# Reading a nanobody interface, one substitution at a time

The starting design is a nanobody (VHH) that sits against a helical stretch and a neighbouring strand of its target, a DUF1330 domain-containing protein from Micromonosporaceae. All structures and binding outcomes here are computed, not measured in an assay.

Target sequence: MTDQEPFRIVAVVEMATGHFEAGGRYEDEVLALLGRHGGQVERRLRTGDGGSEVQILAFESRAGYEAVLTDPARLSLRAALGVAAPTTRVLEVSDVP

Starting design: QVQLVESGGGLVQPGGSLRLSCAASGRISDNDIMNWVRQPPGKGLEWVSGILIRNNKITYADSVEGRFTIIRDNDKKMVYLQMTSLKTEDTAVYYCARTDLETDDTDYEGQGTQVTVSS

Predicted structure:
């Protein structure tokens, strides 16, 4: 029952209309926080217009992922963006055998 | 839909204390963070504190840590911000906000409550 497998998610990020560049910078800064919570970026993809991203992220544990979501730095960055903040849909995923 | 109403602001001298209230109506999910944010005069929004409903994990901005305390009363659907050792820099309109962790959407539905720290 050990949790030896990483906790892996796919994040589908939608940038706010009119704020694609600011959304991209926000994502750059948030993804830089992953390391202190045992997370890493396995793959990061962006649409040609910059309006959406798909990110494959892996964490040592679910607790690390949840710690990123409540990280004061992340919460502060989101507040500063206001209506320019991106929205995200998260899918918890595993390898298909 | 969640509706949020802030109250408890006022004029206070530096070093003073004040307690803000946020009344929430409607459904609040275990995946919500209830936040306090503030807007100082002529500036943008600044995040102050938050509490994750699921496990009561509390976080603070560095500028208020040790001086402000976020408090939740689930029975009354209230969130409070106890402010002590107030500084002139804390002058702002304070808002209560709900962040949905599944979508990262944040609702800023209230009118805010003015806190003025002046000698």
């Amino acid at each position: 029952m050990t949790d030896q497998e990483p906790f892996r998610i796919v994040a589908v990020v939608e940038m706010a209309t009119g704020h694609f560049e600011a959304g991209g910078r926000y994502e750059d800064e948030v993804l830089a926080l992953l390391g202190r919570h045992g997370g890493q970026v396995e793959r990061r993809l962006r649409t040609g217009d910059g309006g959406s991203e798909v990110q494959i992220l892996a964490f040592e544990s679910r607790a690390g992922y949840e710690a990123v979501l409540t990280d004061p730095a992340r919460l502060s960055l989101r507040a500063a963006l206001g209506v320019a903040a991106p929205t995200t849909r998260v899918l918890e995923v595993s390898d298909v055998p | 839909q969640v509706q949020l109403v802030e109250s408890g602001g006022g004029l206070v001298q530096p070093g003073g204390s004040l307690r803000l209230s946020c009344a929430a109506s409607g459904r609040i999910s275990d995946n919500d963070i209830m936040n306090w944010v503030r807007q100082p005069p002529g500036k943008g929004l600044e995040w102050v504190s938050g509490i994750l409903i699921r496990n009561n994990k509390i976080t603070y901005a560095d500028s208020v840590e040790g001086r402000f305390t976020i408090i939740r009363d689930n029975d009354k659907k209230m969130v409070y911000l106890q402010m002590t050792s107030l500084k002139t820099e804390d002058t702002a309109v304070y808002y209560c906000a709900r962040t949905d962790l599944e979508t990262d959407d944040t609702d800023y539905e209230g009118q805010g409550t003015q806190v003025t720290v002046s000698s």

Numbering is sequential along each chain, with no antibody scheme. Binder Trp47, Leu52, Thr59 and Leu101 cover a patch formed by target Leu69, Thr70, Pro72 and Leu75. Binder Arg54 pairs with target Glu66, and binder Asp104 with target Arg74 and Arg78. The backbones of binder Thr103 and target Thr88 share a hydrogen bond.

Each trial makes one substitution in the parent sequence, the best binder design so far, and is judged against it.

## Trial 1: lysine 57 to arginine

Binder Lys57 hydrogen-bonds to target Thr70. Does it matter which positive side chain sits here?

Result: Arginine is expected to enhance affinity and joins the parent sequence. It rests against target Ala67 and Thr70, while binder Leu52 and Asn55 gain contacts with target Glu66, and binder Thr59 bonds to the target's Thr70 backbone. The broad guanidinium group may help seat its neighbours on the helix.

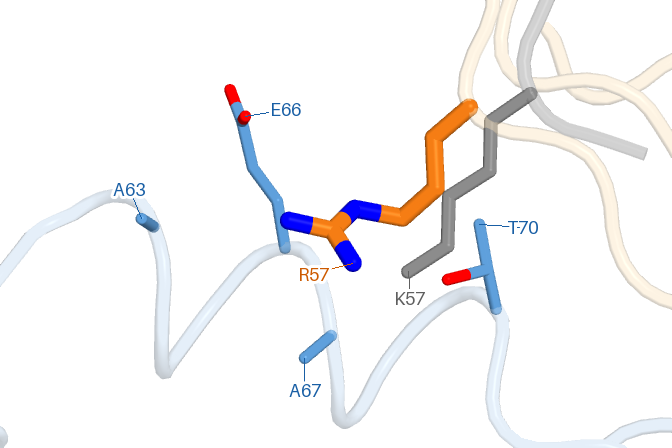
Lysine 57 (gray) to arginine (orange), with target Ala63, Glu66, Ala67 and Thr70 in blue. Each close-up shows one of several predicted models, with close polar atoms joined by dashes; the text goes by what most predictions agree on, which may be fewer bonds.

## Trial 2: aspartate 104 to glutamine

Binder Asp104 forms salt bridges with target Arg74 and Arg78. How does a longer, neutral amide compare?

Result: The substitution is predicted to be harmful. Glutamine hydrogen-bonds to target Arg74 and reaches Leu69 and Val90, but that apparently cannot repay the loss of the salt bridges.

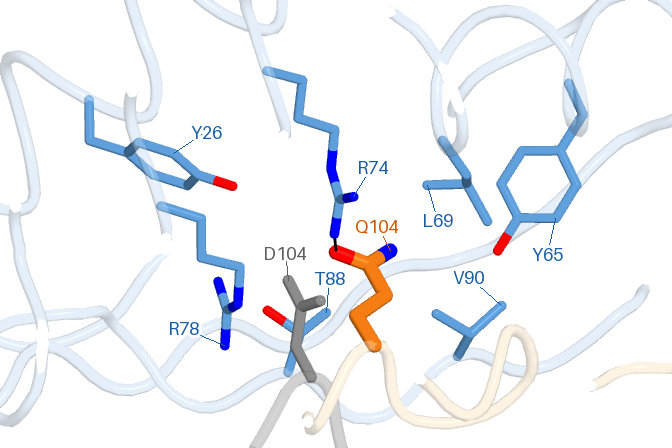
Aspartate 104 to glutamine, near target Leu69, Arg74, Arg78 and Val90.

## Trial 3: glutamate 102 to glutamine

Binder Glu102 only grazes target Thr88, Arg89 and Val90. What follows from removing its charge?

Result: The change is predicted to be harmless, with no gain, and is not kept. Glutamine makes the same faint contacts, suggesting that this charge contributes little.

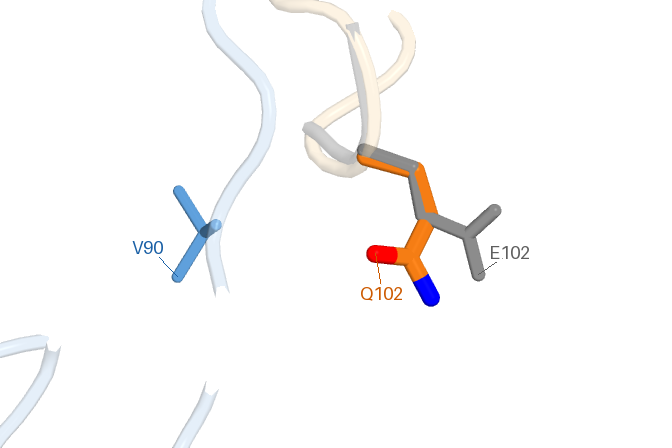
Glutamate 102 to glutamine, beside target Val90.

## Trial 4: aspartate 104 to serine

Besides pairing with the target's arginines, binder Asp104 lies against target Thr87 and Thr88. What does a small hydroxyl do here?

Result: This variant is less likely to bind, by the model. Serine retains only the hydrogen bond from its backbone to target Arg78, so lost charge and packing are the probable causes.

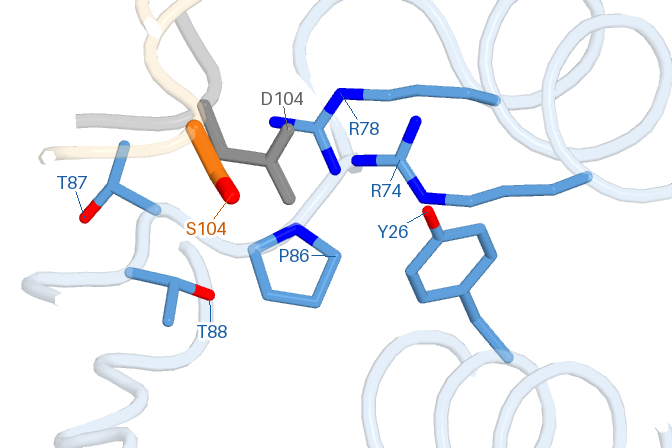
Aspartate 104 to serine, with target Arg74, Arg78, Thr87 and Thr88.

## Trial 5: asparagine 55 to serine

Binder Asn55 hydrogen-bonds to target Glu66. How does a shorter donor fare?

Result: Serine is predicted to be helpful and is carried forward. It bonds to the same glutamate, so the contacts alone do not explain the gain.

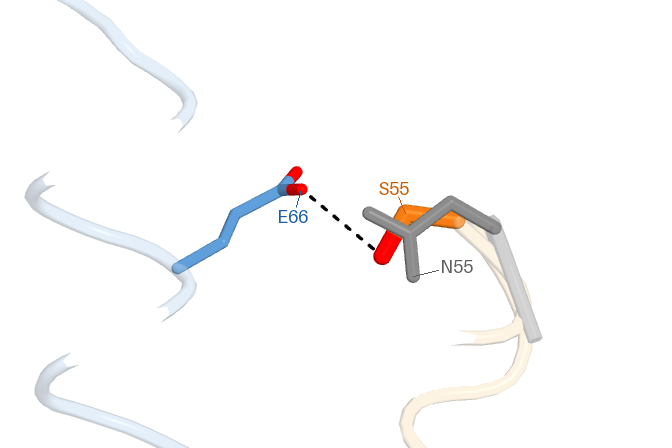
Asparagine 55 to serine, beside target Glu66.

## Trial 6: leucine 52 to valine

Binder Leu52 leans on target Glu66 and Thr70. What happens with a smaller hydrophobic residue?

Result: Valine is expected to reduce affinity greatly. It touches target Thr70 but not Glu66, and binder Ile33, Trp47 and Ser55 lose contacts, although binder Glu102 gains a backbone bond to target Val90. Valine may be too short to support the surrounding fit.

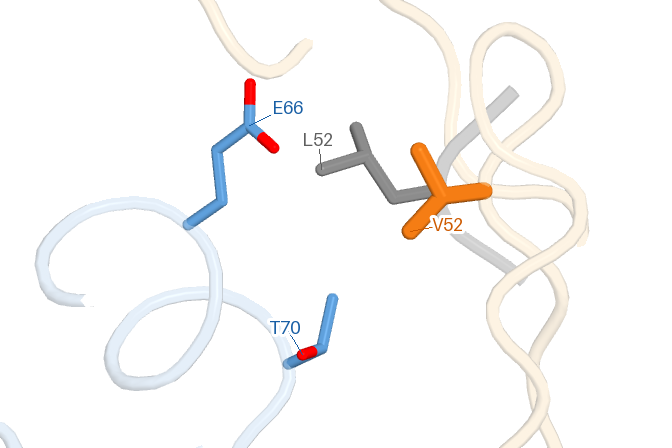
Leucine 52 to valine, with target Glu66 and Thr70.

## Trial 7: aspartate 104 to glutamine

With binder Ser55 in place, Asp104 keeps its salt bridges and also hydrogen-bonds to target Thr88. How does glutamine fare in this setting?

Result: By the model, the variant is again less likely to bind. Hydrogen bonds to target Arg74 and Arg78 are present, but the salt bridges are gone, which likely explains the cost.

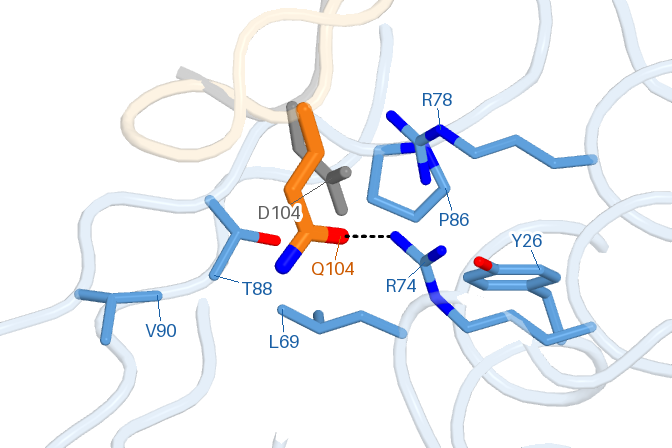
Aspartate 104 to glutamine, near target Arg74, Arg78 and Thr88.

## Trial 8: arginine 54 to tyrosine

Binder Arg54 forms a salt bridge with target Glu66 but lies near the positive target Arg62. What is the net effect of an uncharged ring?

Result: Tyrosine is predicted to be harmful. It lies against target Glu66 and hydrogen-bonds to it, while binder Trp47 and Asp104 lose some contact. The salt bridge probably outweighs the nearby repulsion.

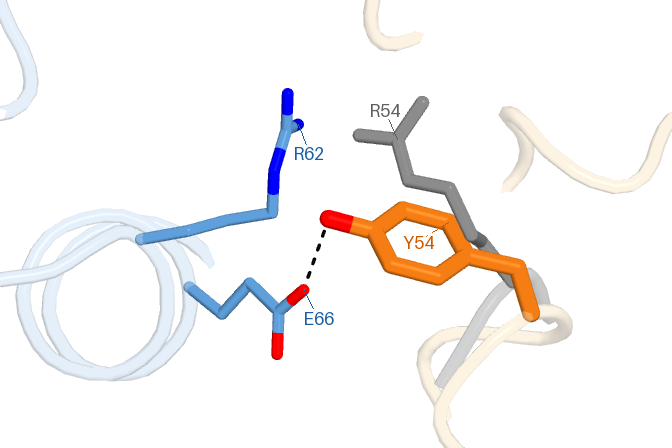
Arginine 54 to tyrosine, with target Arg62 and Glu66.

## Trial 9: aspartate 105 to asparagine

Binder Asp105 just brushes target Thr87. Does neutralising it matter?

Result: The variant is about as likely to bind, by the model, and the parent sequence stands. Asparagine has no lasting target contact, consistent with a peripheral position.

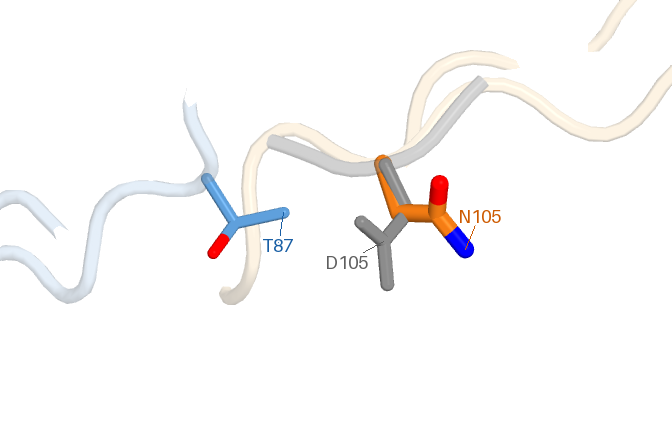
Aspartate 105 to asparagine, near target Thr87.

## Trial 10: arginine 57 to lysine

Binder Arg57 covers target Ala67 and Thr70 and bonds to the target's Ala63 backbone. What does lysine do alongside binder Ser55?

Result: It is expected to reduce affinity sharply. Lysine scarcely reaches target Ala67 and Thr70, and binder Ser55 loses its bond to target Glu66. Positive charge alone seems insufficient.

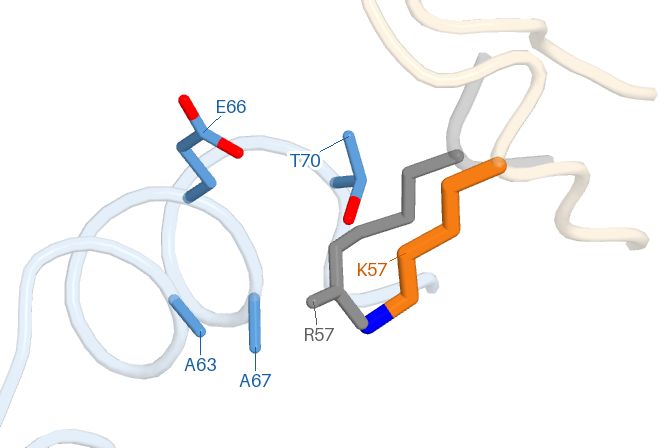
Arginine 57 to lysine, with target Ala63, Glu66, Ala67 and Thr70.

## Trial 11: asparagine 31 to leucine

Binder Asn31 makes no persistent contact with the target. What if it becomes hydrophobic?

Result: The substitution is predicted to be harmful. Leucine finds no stable partner either, yet binder Leu52 loses contact with target Thr70, and binder Asp104 loosens against target Thr87 and Thr88. An indirect effect on loop shape is possible.

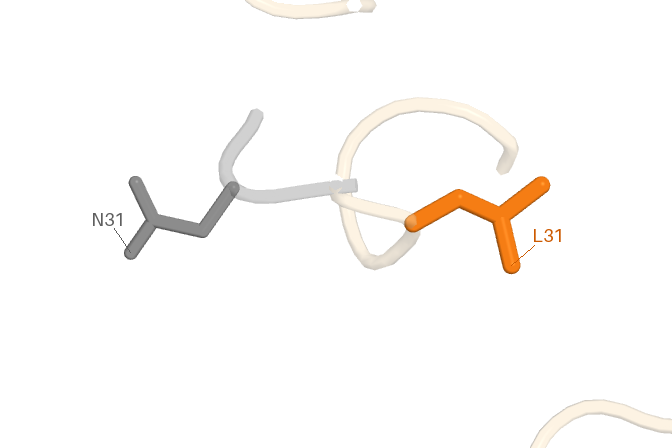
Asparagine 31 to leucine, with the old binder overlaid on the new pose and no target residue near enough to draw.

## Trial 12: glutamate 102 to glutamine

Binder Glu102 still skims target Thr88, Arg89 and Val90. Does its charge count now that binder Ser55 is present?

Result: Affinity is expected to stay about level, and glutamate remains. The light contacts are unchanged, again suggesting a minor role for this charge.

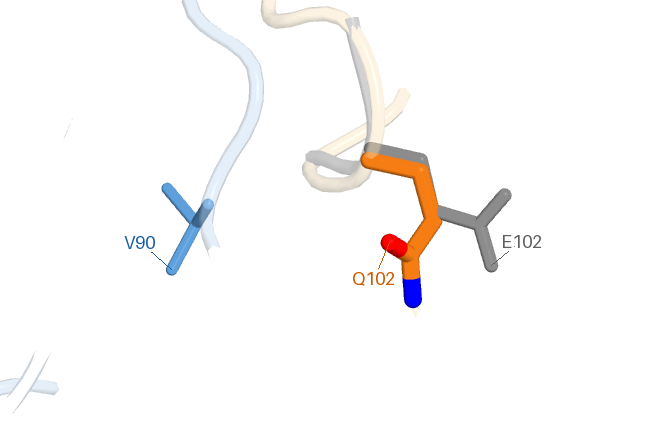
Glutamate 102 to glutamine, next to target Val90.

## Trial 13: aspartate 105 to arginine

Binder Asp105 has only a glancing contact with target Thr87. What does reversing its charge do?

Result: This variant is more likely to bind, by the model, and becomes the parent sequence. Arginine also only grazes target Thr87, and binder Trp47 and Asp104 lose some contacts. The interface offers no clear explanation for the gain.

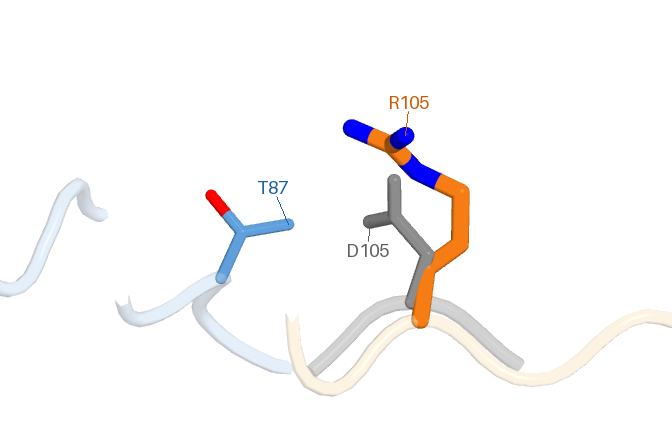
Aspartate 105 to arginine, near target Thr87.

## Trial 14: leucine 52 to asparagine

Binder Leu52 sits against target Glu66 and Thr70. How does a polar residue of similar size compare?

Result: Asparagine is predicted to be very harmful. The binder cannot be placed reliably, so no new contacts can be read. Together with the valine trial, this suggests that both reach and hydrophobicity matter.

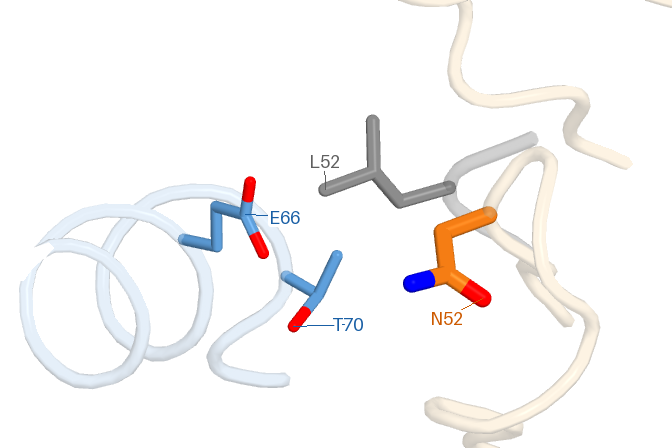
Leucine 52 to asparagine, with target Glu66 and Thr70.

## Trial 15: threonine 59 to isoleucine

Binder Thr59 touches target Thr70 and Pro72 and hydrogen-bonds to the former's backbone. What comes of trading its hydroxyl for more hydrocarbon?

Result: The variant is far less likely to bind, by the model. Isoleucine keeps the packing without the hydrogen bond, and binder Ile33 and Leu52 lose contacts. The hydroxyl probably helps position the binder.

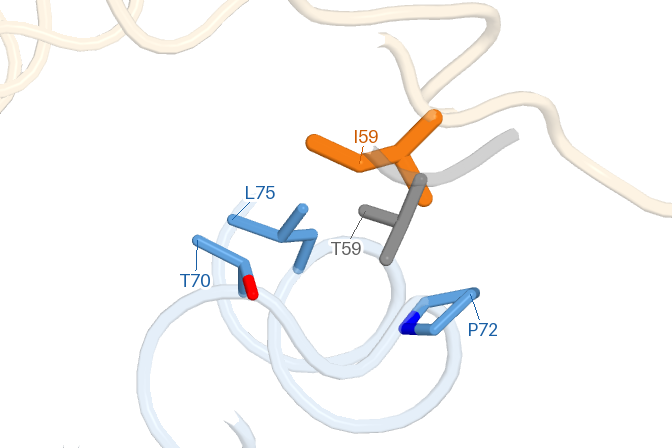
Threonine 59 to isoleucine, near target Thr70, Pro72 and Leu75.

## Trial 16: arginine 57 to lysine

Binder Arg57 rests on target Ala67 and Thr70. How does lysine fare with binder Arg105 present?

Result: Lysine is again expected to reduce affinity greatly. It hardly meets either target residue, and binder Ser55 lets go of target Glu66, supporting the idea that arginine steadies this region.

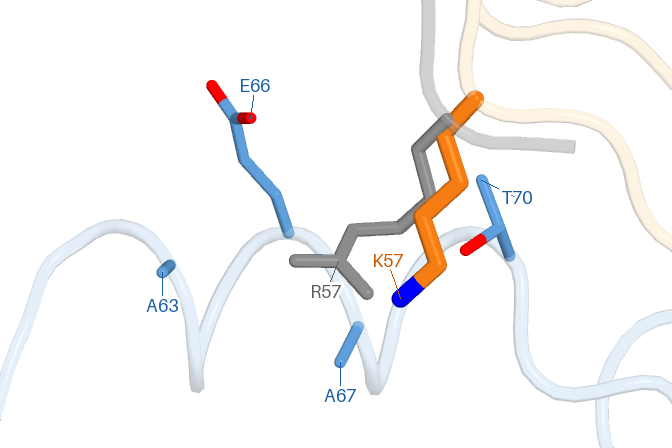
Arginine 57 to lysine, beside target Glu66, Ala67 and Thr70.

## Trial 17: aspartate 104 to glutamate

Binder Asp104 pairs with target Arg74 and Arg78 and touches Thr88. What if the charge stays but the side chain lengthens?

Result: Glutamate is predicted to be harmful. It keeps the salt bridges and adds hydrogen bonds to target Thr88, so the contacts do not explain the drop. Its extra flexibility or length may carry a cost.

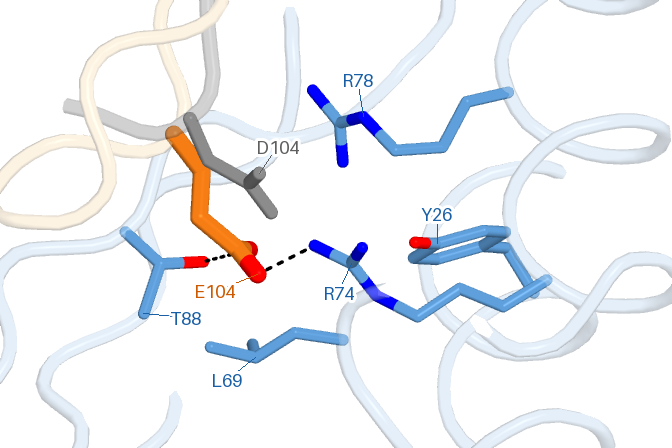
Aspartate 104 to glutamate, with target Arg74, Arg78 and Thr88.

## The final design and what the target wants

The best design carries lysine 57 to arginine, asparagine 55 to serine and aspartate 105 to arginine. By the model, it is far more likely to bind than the start, and its interface is predicted with moderate confidence.

Final design: QVQLVESGGGLVQPGGSLRLSCAASGRISDNDIMNWVRQPPGKGLEWVSGILIRSNRITYADSVEGRFTIIRDNDKKMVYLQMTSLKTEDTAVYYCARTDLETDRTDYEGQGTQVTVSS

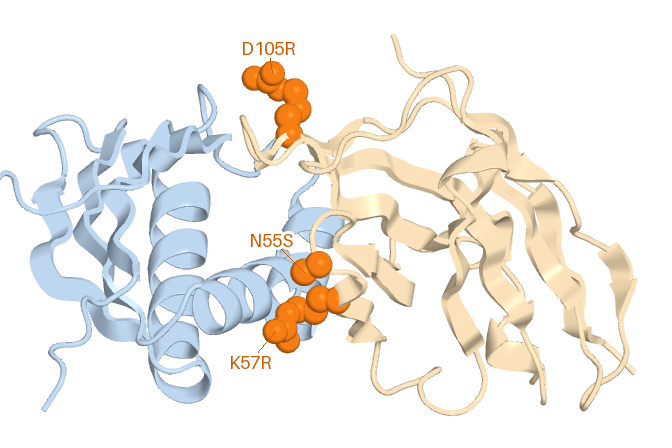
The final complex, with the target pale blue, the binder pale orange and side chains that differ from the start as orange spheres.

Along target Glu66 to Pro72, the predictions favor a closely fitted group of binder residues: hydrophobic Leu52, broad Arg57 and hydroxyl-bearing Thr59. The largest predicted losses come from shortening Leu52 or making it polar, putting lysine at 57, or putting isoleucine at 59.

They also favor complementary charges. Target Glu66 is best met by binder Arg54, with Ser55 as a small hydrogen-bond donor. Target Arg74 and Arg78 are best met by a short acid, binder Asp104, over the neutral or longer replacements tried.

At the binder's margins, the predictions accept glutamate or glutamine at 102, prefer arginine at 105 for unclear reasons, and disfavor leucine at 31. Binder Ile33, Trp47 and Leu101 supply hydrophobic packing, and Thr103 a backbone hydrogen bond, but these trials do not test their side-chain preferences.